Student: The target is an HU family DNA-binding protein from Pseudomonas.

Target sequence: MSKHAVIAAISTRTGESQETINRFLDAWADEIIERLRLDGETLLPRLGKLKMVDLNGHPKGANWRFKIDSDPFAAGVAFSAEKSLRDSLKE

Starting minibinder: SRASRKAEALIVFEAVKELIKDVLRRVIRELFADSEDREEVERRIERWSRAFDEEWEEFIEELLEED

Here is the predicted structure of the unmutated complex.
């Protein structure tokens, strides 16, 4: 599924224009970046938590991590899904 | 139904994937905002995006495996 497909689906669900949805998603992405810079982590309401991690320190379990810098680098990002979301995949 | 709830959860994870990709593209572009070679920045983003998709798929497969 592409970003455009996500925007279109939200537009259908809410009745808002795709332009409006794109604007809100862009603002949310900007806020996420700011939180990661300032706090090293951010809550994604209802979805989980996004955290900055170093290359050697990602948490055990369902966390996912990827590098976001070039050579040499230290930082990655990990996503920890909320239990209810993870459980929905297994039901 | 169970199948319907699982299908909805997969769509939600896909949306989260796209959100994270959008955030990370913006960070990468900011890191290289002063680059004189914008085409190279986009090539880096494309390589990163393919690697991200592969790691995301593995993450989802692990979540879907039995307890």
């Amino acid at each position: 599924m592409s970003k455009h497909a996500v925007i279109a689906a939200i537009s259908t669900r809410t009745g808002e224009s795709q332009e409006t949805i794109n604007r809100f998603l862009d603002a949310w992405a900007d806020e996420i970046i700011e939180r990661l810079r300032l706090d090293g982590e951010t809550l994604l309401p209802r979805l989980g938590k996004l955290k900055m991690v170093d290359l050697n320190g990602h948490p055990k379990g369902a966390n996912w991590r990827f590098k976001i810098d070039s050579d040499p680098f230290a930082a990655g990002v990990a996503f920890s899904a909320e239990k209810s979301l993870r459980d929905s995949l297994k039901e | 139904s169970r199948a319907s709830r699982k299908a909805e959860a997969l769509i939600v994870f896909e949306a989260v994937k796209e959100l994270i990709k959008d955030v990370l593209r913006r960070v990468i572009r900011e890191l290289f905002a002063d680059s004189e070679d914008r085409e190279e920045v986009e090539r880096r983003i494309e390589r990163w995006s393919r690697a991200f998709d592969e790691e995301w798929e593995e993450f989802i497969e692990e979540l879907l495996e039995e307890d």

Tutor: Every structure and binding outcome here is a computed prediction, with nothing measured.

Student: In the binder's first helix, E18 lies against target M1, S2 and V6, and V27 against target I33. Do E18->Q and V27->M make a better predicted binder?

Tutor: Yes, and this variant becomes the current lead. Q18 hydrogen-bonds to the backbone of target M1, while the longer M27 keeps target I33 and reaches M52. Either the polar bond or the added hydrophobic contact could be responsible.

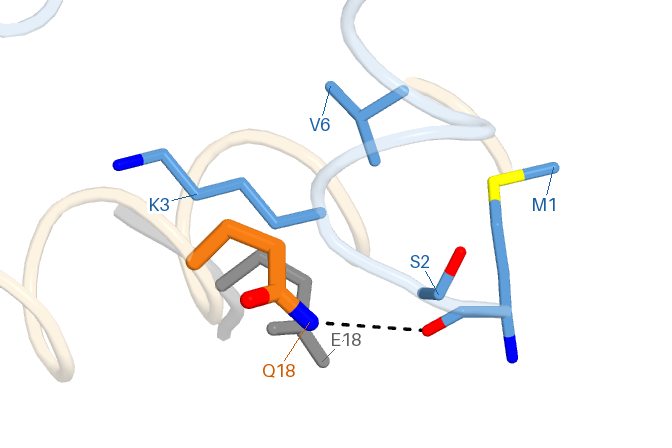
E18->Q beside target M1, S2, K3 and V6, with the old side chain gray, the new one orange and target residues blue. In every panel, a dashed line is a polar contact in that particular model; a bond that most other predictions lack is treated as absent in the text.

Student: Binder L19 nestles against target W28, A29 and I32, and binder L31 grazes target I68 and D69. True or false: L19->Y with L31->K would outperform the current lead in predicted binding.

Tutor: False, it would underperform. Y19 adds a hydrogen bond to the backbone of target A29, and K31 pairs with target D69, but binder D22 loses its salt bridge to target K3. The bulkier tyrosine may shift the helix, though neither substitution is isolated.

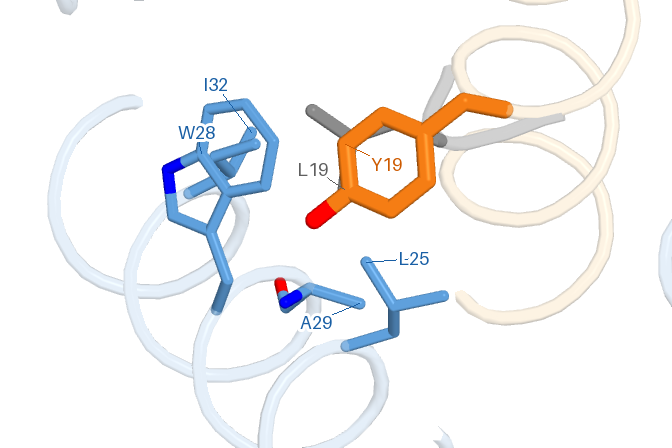
L19->Y among target L25, W28, A29 and I32.

Student: Binder I11 brushes target M1, and L64, in the binder's second helix, rests on target L89. Is the I11->V, L64->F variant predicted to outperform the current lead?

Tutor: No, it underperforms. V11 still brushes target M1, but F64 only skims target L89. A rigid ring may fit there less well than leucine, although the smaller valine could also contribute.

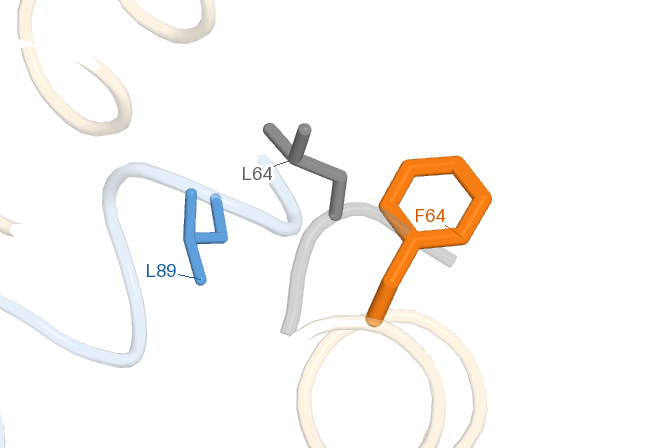
L64->F near target L89.

Student: Binder E55 leans on target F66. Predicted gain, loss or no change from E55->Q?

Tutor: Essentially no change, so E55 stays. Q55 makes only faint contact with target W64, R65 and F66, suggesting that the negative charge matters little here.

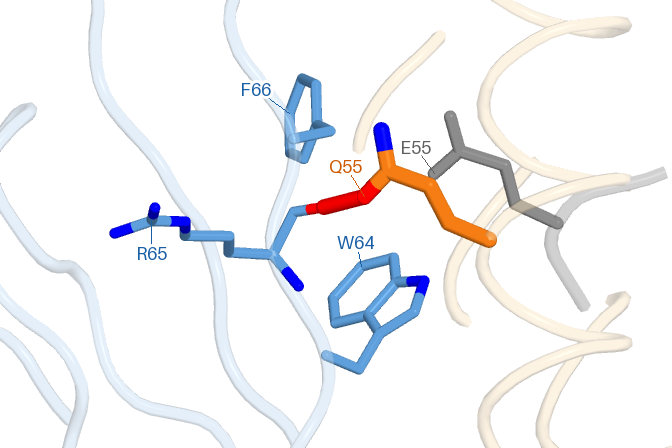
E55->Q near target W64, R65 and F66.

Student: Binder F13 contacts target A81, L85 and L89, and binder E14 contacts target M1 and V6. Do F13->P and E14->P improve predicted binding?

Tutor: No, they make it far worse, and the binder cannot be placed reliably. Proline lacks the backbone hydrogen that helical bonding needs, so adjacent prolines probably break the first helix.

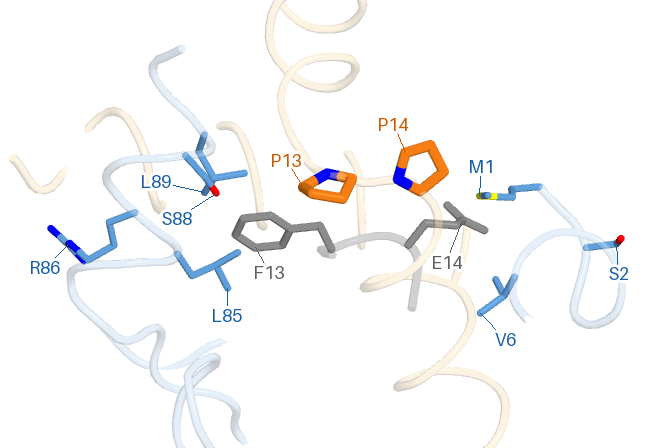
F13->P and E14->P with target M1, S2, V6, L85 and L89.

Student: W56, in the binder's second helix, sits against target W64 and F79. True or false: W56->L would beat the current lead in the predictions.

Tutor: False, it would fall far behind, with no trustworthy bound arrangement. This substitution comes alone, so the tryptophan evidently matters. Leucine is hydrophobic too, but probably too small to replace a broad ring against these aromatic residues.

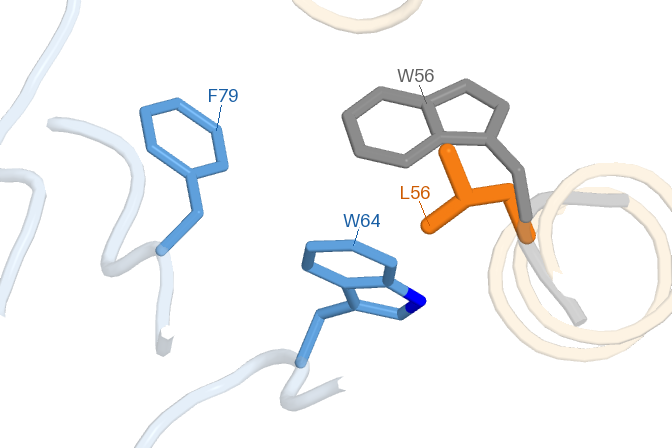
W56->L near target W64 and F79, with the variant laid onto the earlier design's pose.

Student: Binder A15 just reaches target V6, and binder F59 meets target N63, W64 and F79. Is the A15->Y, F59->H variant expected to outperform the current lead?

Tutor: No, they perform about alike, and neither substitution is kept. Y15 spreads over target V6, W28 and L47, while H59 retains only target W64. The effects might cancel, or both might be small.

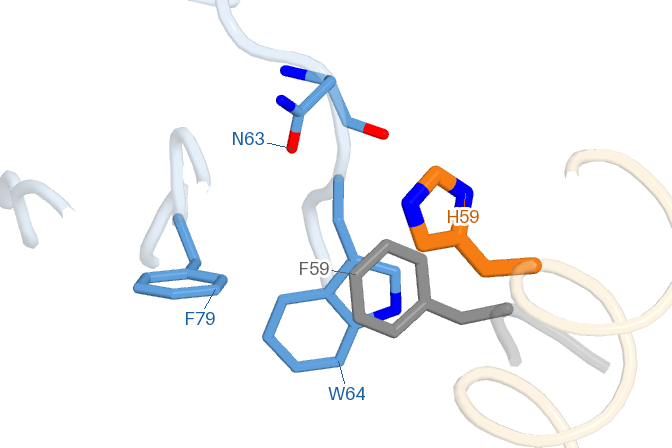
F59->H near target N63, W64 and F79.

Student: With binder F59 still against target N63, W64 and F79, is the prediction gain, loss or no change from F59->T alone?

Tutor: No real change. T59 gives up target F79 but stays against N63 and W64, hydrogen-bonding to the backbone of N63. An aromatic ring seems dispensable here in the current lead, which stays as it is.

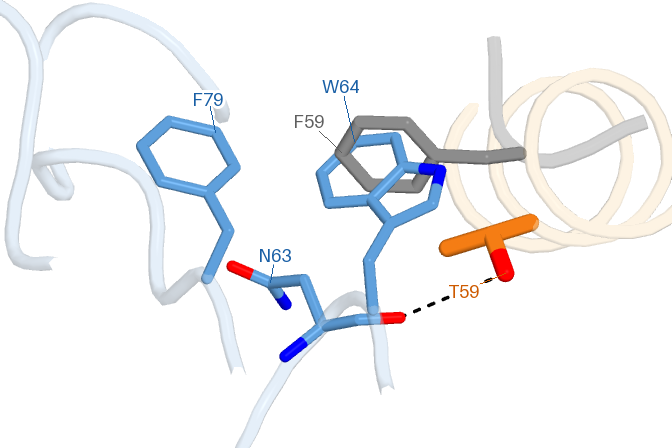
F59->T beside target N63, W64 and F79.

Student: Does F59->L, replacing that same ring, make a better predicted binder?

Tutor: No, it is much the same, so F59 remains. L59 touches target W64 and F66, while binder F52 loses target W64. The position appears tolerant, with contacts rearranging at little cost.

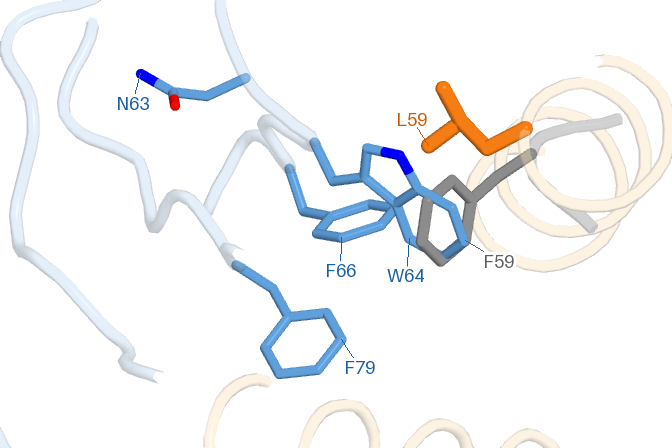
F59->L with target N63, W64, F66 and F79.

Student: Back to binder F13, against target A81, L85 and L89. True or false: F13->M would outperform the current lead in modelled binding.

Tutor: True, and it becomes the current lead. M13 keeps target L85 and L89 but drops A81, and binder A15 settles against target V6. A flexible hydrophobic chain may fit the leucines better than a ring, letting the helix seat more comfortably.

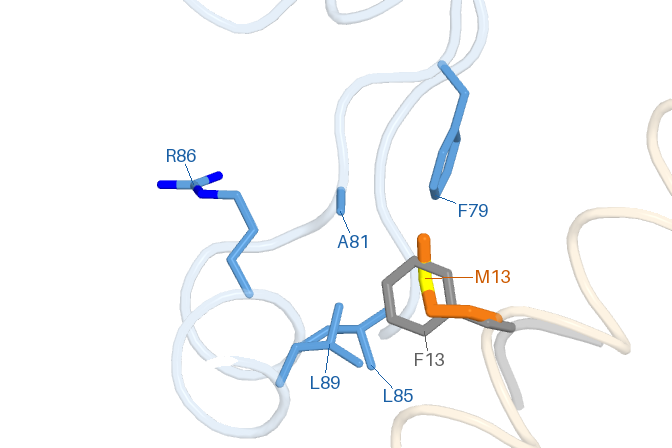
F13->M among target F79, A81, L85, R86 and L89.

Student: Binder R26 forms salt bridges with target D26 and D30, lies along A29 and I33, and sits near the target's positive K3. Binder F59 now touches target F79. Is the R26->I, F59->Y variant predicted to outperform the current lead?

Tutor: No, it underperforms. I26 keeps only target I33, while Y59 holds target F79 and hydrogen-bonds to the backbone of A81. Given the earlier tolerance at binder position 59, the lost salt bridges are the likelier cause.

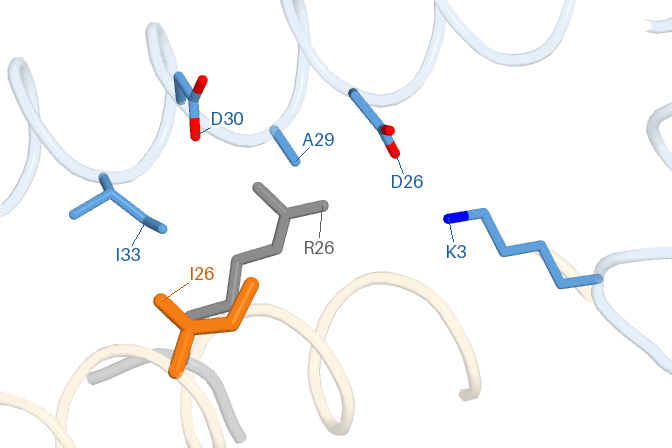
R26->I near target K3, D26, A29, D30 and I33.

Student: Binder L24 contacts target I68 and V77, and F59 still meets target F79. Predicted gain, loss or no change from L24->V with F59->L?

Tutor: A large loss. V24 reaches only target V77, L59 has no lasting target contact, and binder F52 loses target F66. Valine is shorter and less suited to helices, making it the main suspect. Still, F59->L was neutral only before F13->M, so it may share the blame.

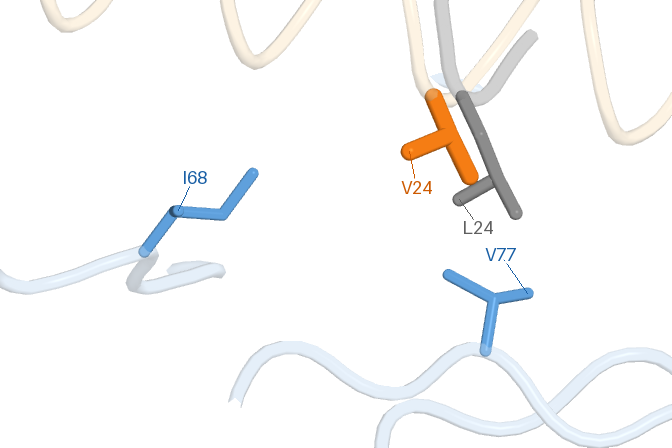
L24->V near target I68 and V77.

Student: Binder L31 now has no consistent contact with the target. Does L31->R improve predicted binding?

Tutor: No, it makes little difference and is not kept. R31 only grazes target I68, so this position probably lies at the fringe of the interface.

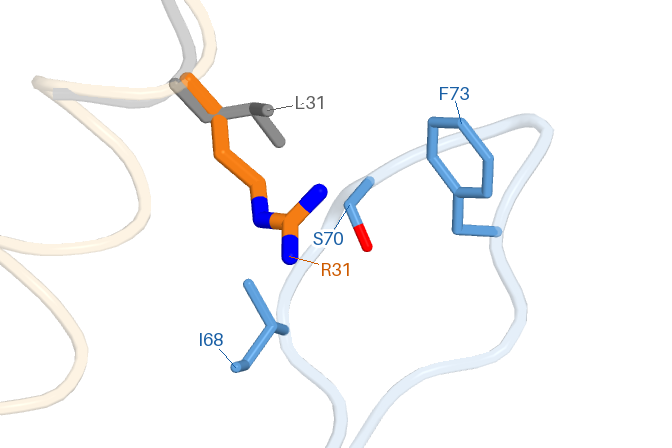
L31->R near target I68, S70 and F73.

Student: Binder E14 touches target M1 and hydrogen-bonds to its backbone, while binder E62 makes no regular target contact. True or false: E14->P with E62->N would beat the current lead in the predictions.

Tutor: False, it would do far worse, leaving the binder's placement uncertain. Both variants with P14 behave this way, which points to a disrupted helix, although that proline never appears alone.

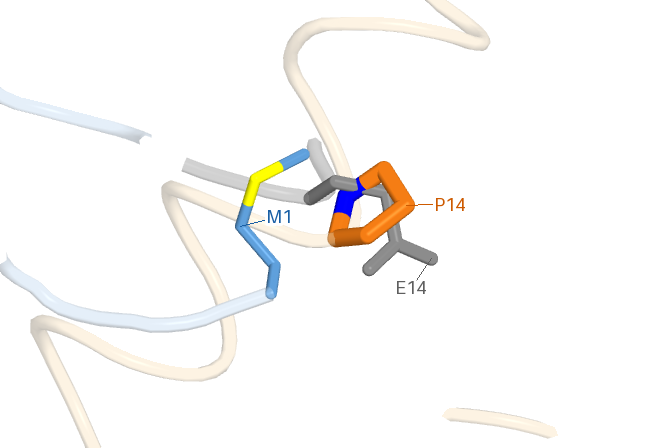
E14->P near target M1.

Student: Binder A9 tucks against target S88 and L89, and binder E55 lightly touches target F66. Is the A9->D, E55->F variant expected to outperform the current lead?

Tutor: No, it underperforms badly, and no dependable complex emerges. Aspartate probably forces a charge into a snug spot beside leucine, but the bulky F55 could also interfere.

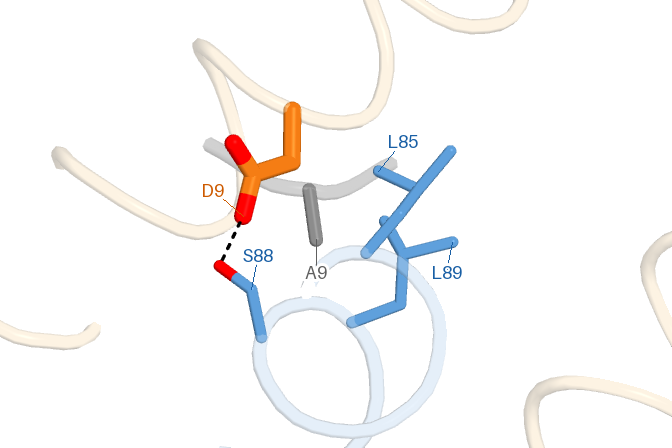
A9->D near target L85, S88 and L89.

Student: Binder A15 rests on target V6, and binder R26 still pairs with target D26 and D30, near K3. Predicted gain, loss or no change from A15->L with R26->K?

Tutor: A gain, and this becomes the current lead. L15 keeps target V6 and reaches L25. K26 preserves the salt bridges and the contacts with target A29 and I33, without the close approach to target K3. Better hydrophobic filling, less repulsion or both may explain it.

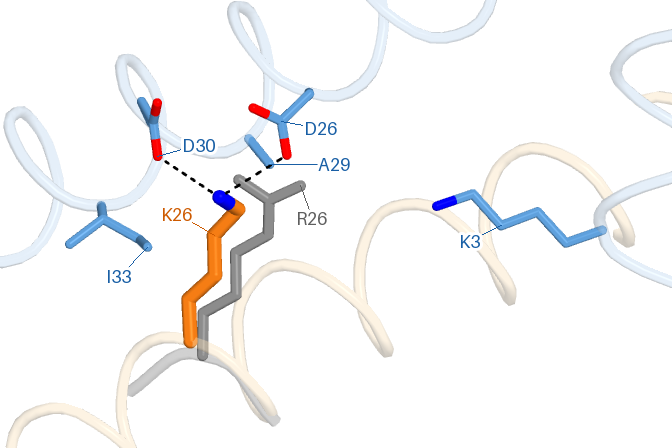
R26->K with target K3, D26, A29, D30 and I33.

Student: Binder L15 now meets target V6 and L25, and binder L31 brushes target D69. Do L15->F and L31->E make a better predicted binder?

Tutor: No, a worse one. F15 adds target W28 and L47, but binder E14, L19 and V23 lose target V6, A29 and I33, respectively. The ring may nudge the helix aside, and the earlier variant with tyrosine here brought no gain either. E31 makes no stable contact and might also be repelled by target D69.

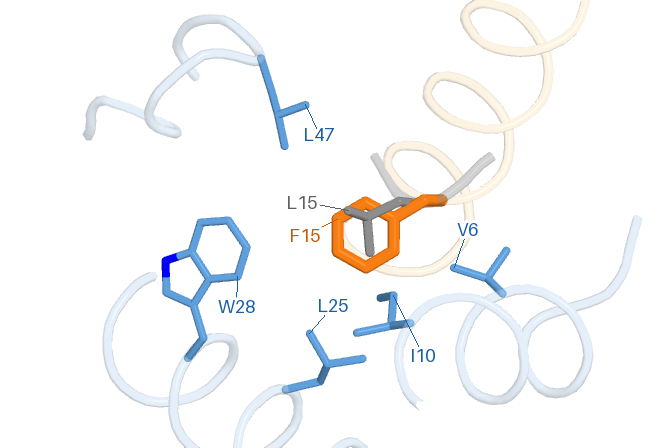
L15->F among target V6, I10, L25, W28 and L47.

Student: Binder E62 has no persistent partner on the target. True or false: E62->R would outperform the current lead in predicted binding.

Tutor: False, the two would roughly tie, so E62 stays. R62 merely skims target N63 and W64, probably too peripheral for the charge reversal to matter.

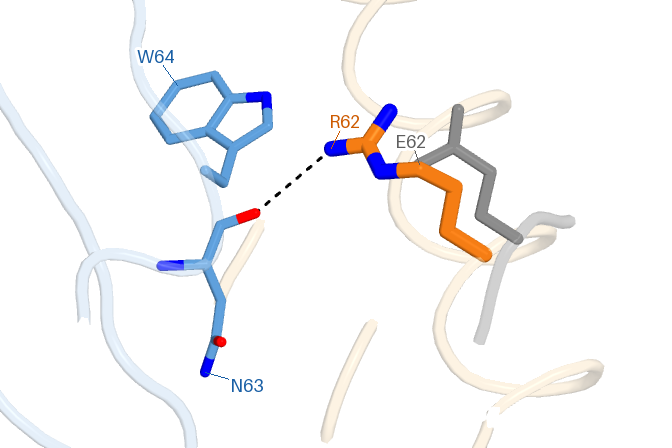
E62->R near target N63 and W64.

Student: Which design is best overall?

Tutor: The current lead, carrying F13->M, A15->L, E18->Q, R26->K and V27->M. It is predicted to bind far better than the starting design, with a confidently modelled interface.

Final sequence: SRASRKAEALIVMELVKQLIKDVLRKMIRELFADSEDREEVERRIERWSRAFDEEWEEFIEELLEED

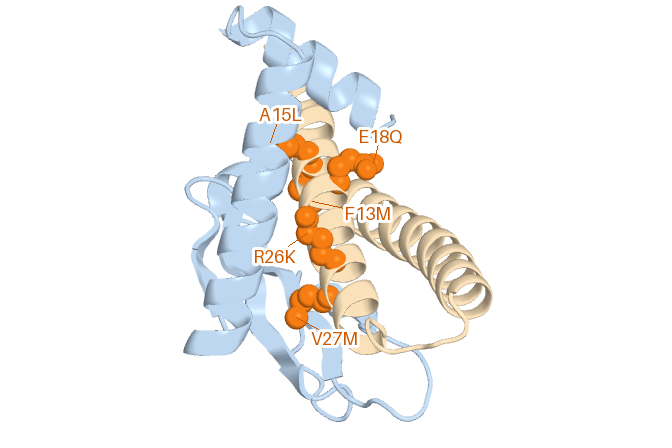
The whole final complex, with the target pale blue, the binder pale orange and side chains that differ from the start as orange spheres.

Student: What does this target want from a binder?

Tutor: The predictions favor an unbroken first helix with a well-fitted hydrophobic face. Binder A9 and M13 meet the target's L85 to L89 stretch, L15 covers target V6 and L25, L19 and V23 lie against target A29 and I32, L24 meets target V77, and M27 reaches target I33 and M52. The best design keeps position 9 small and uses medium-sized, non-aromatic side chains at 13, 15 and 19.

Alongside that face, the predictions favor a positive residue at binder position 26 for target D26 and D30, with binder D22 and E30 pairing with target K3 and R37. On the second helix, binder W48, F52 and W56 supply aromatic surface for target W64 and F66, and the large ring at 56 looks especially important. Binder positions 31, 59 and 62, and the charge at 55, appear more forgiving in single substitutions.

The predictions argue against shrinking W56 and, less firmly because the substitutions come in pairs, against prolines in the first helix, a charge at 9, valine at 24, an uncharged 26 and rings at 15, 19 or 64. Fit seems to matter more than bulk, since a side chain that touches more of the target can cost its neighbors their contacts.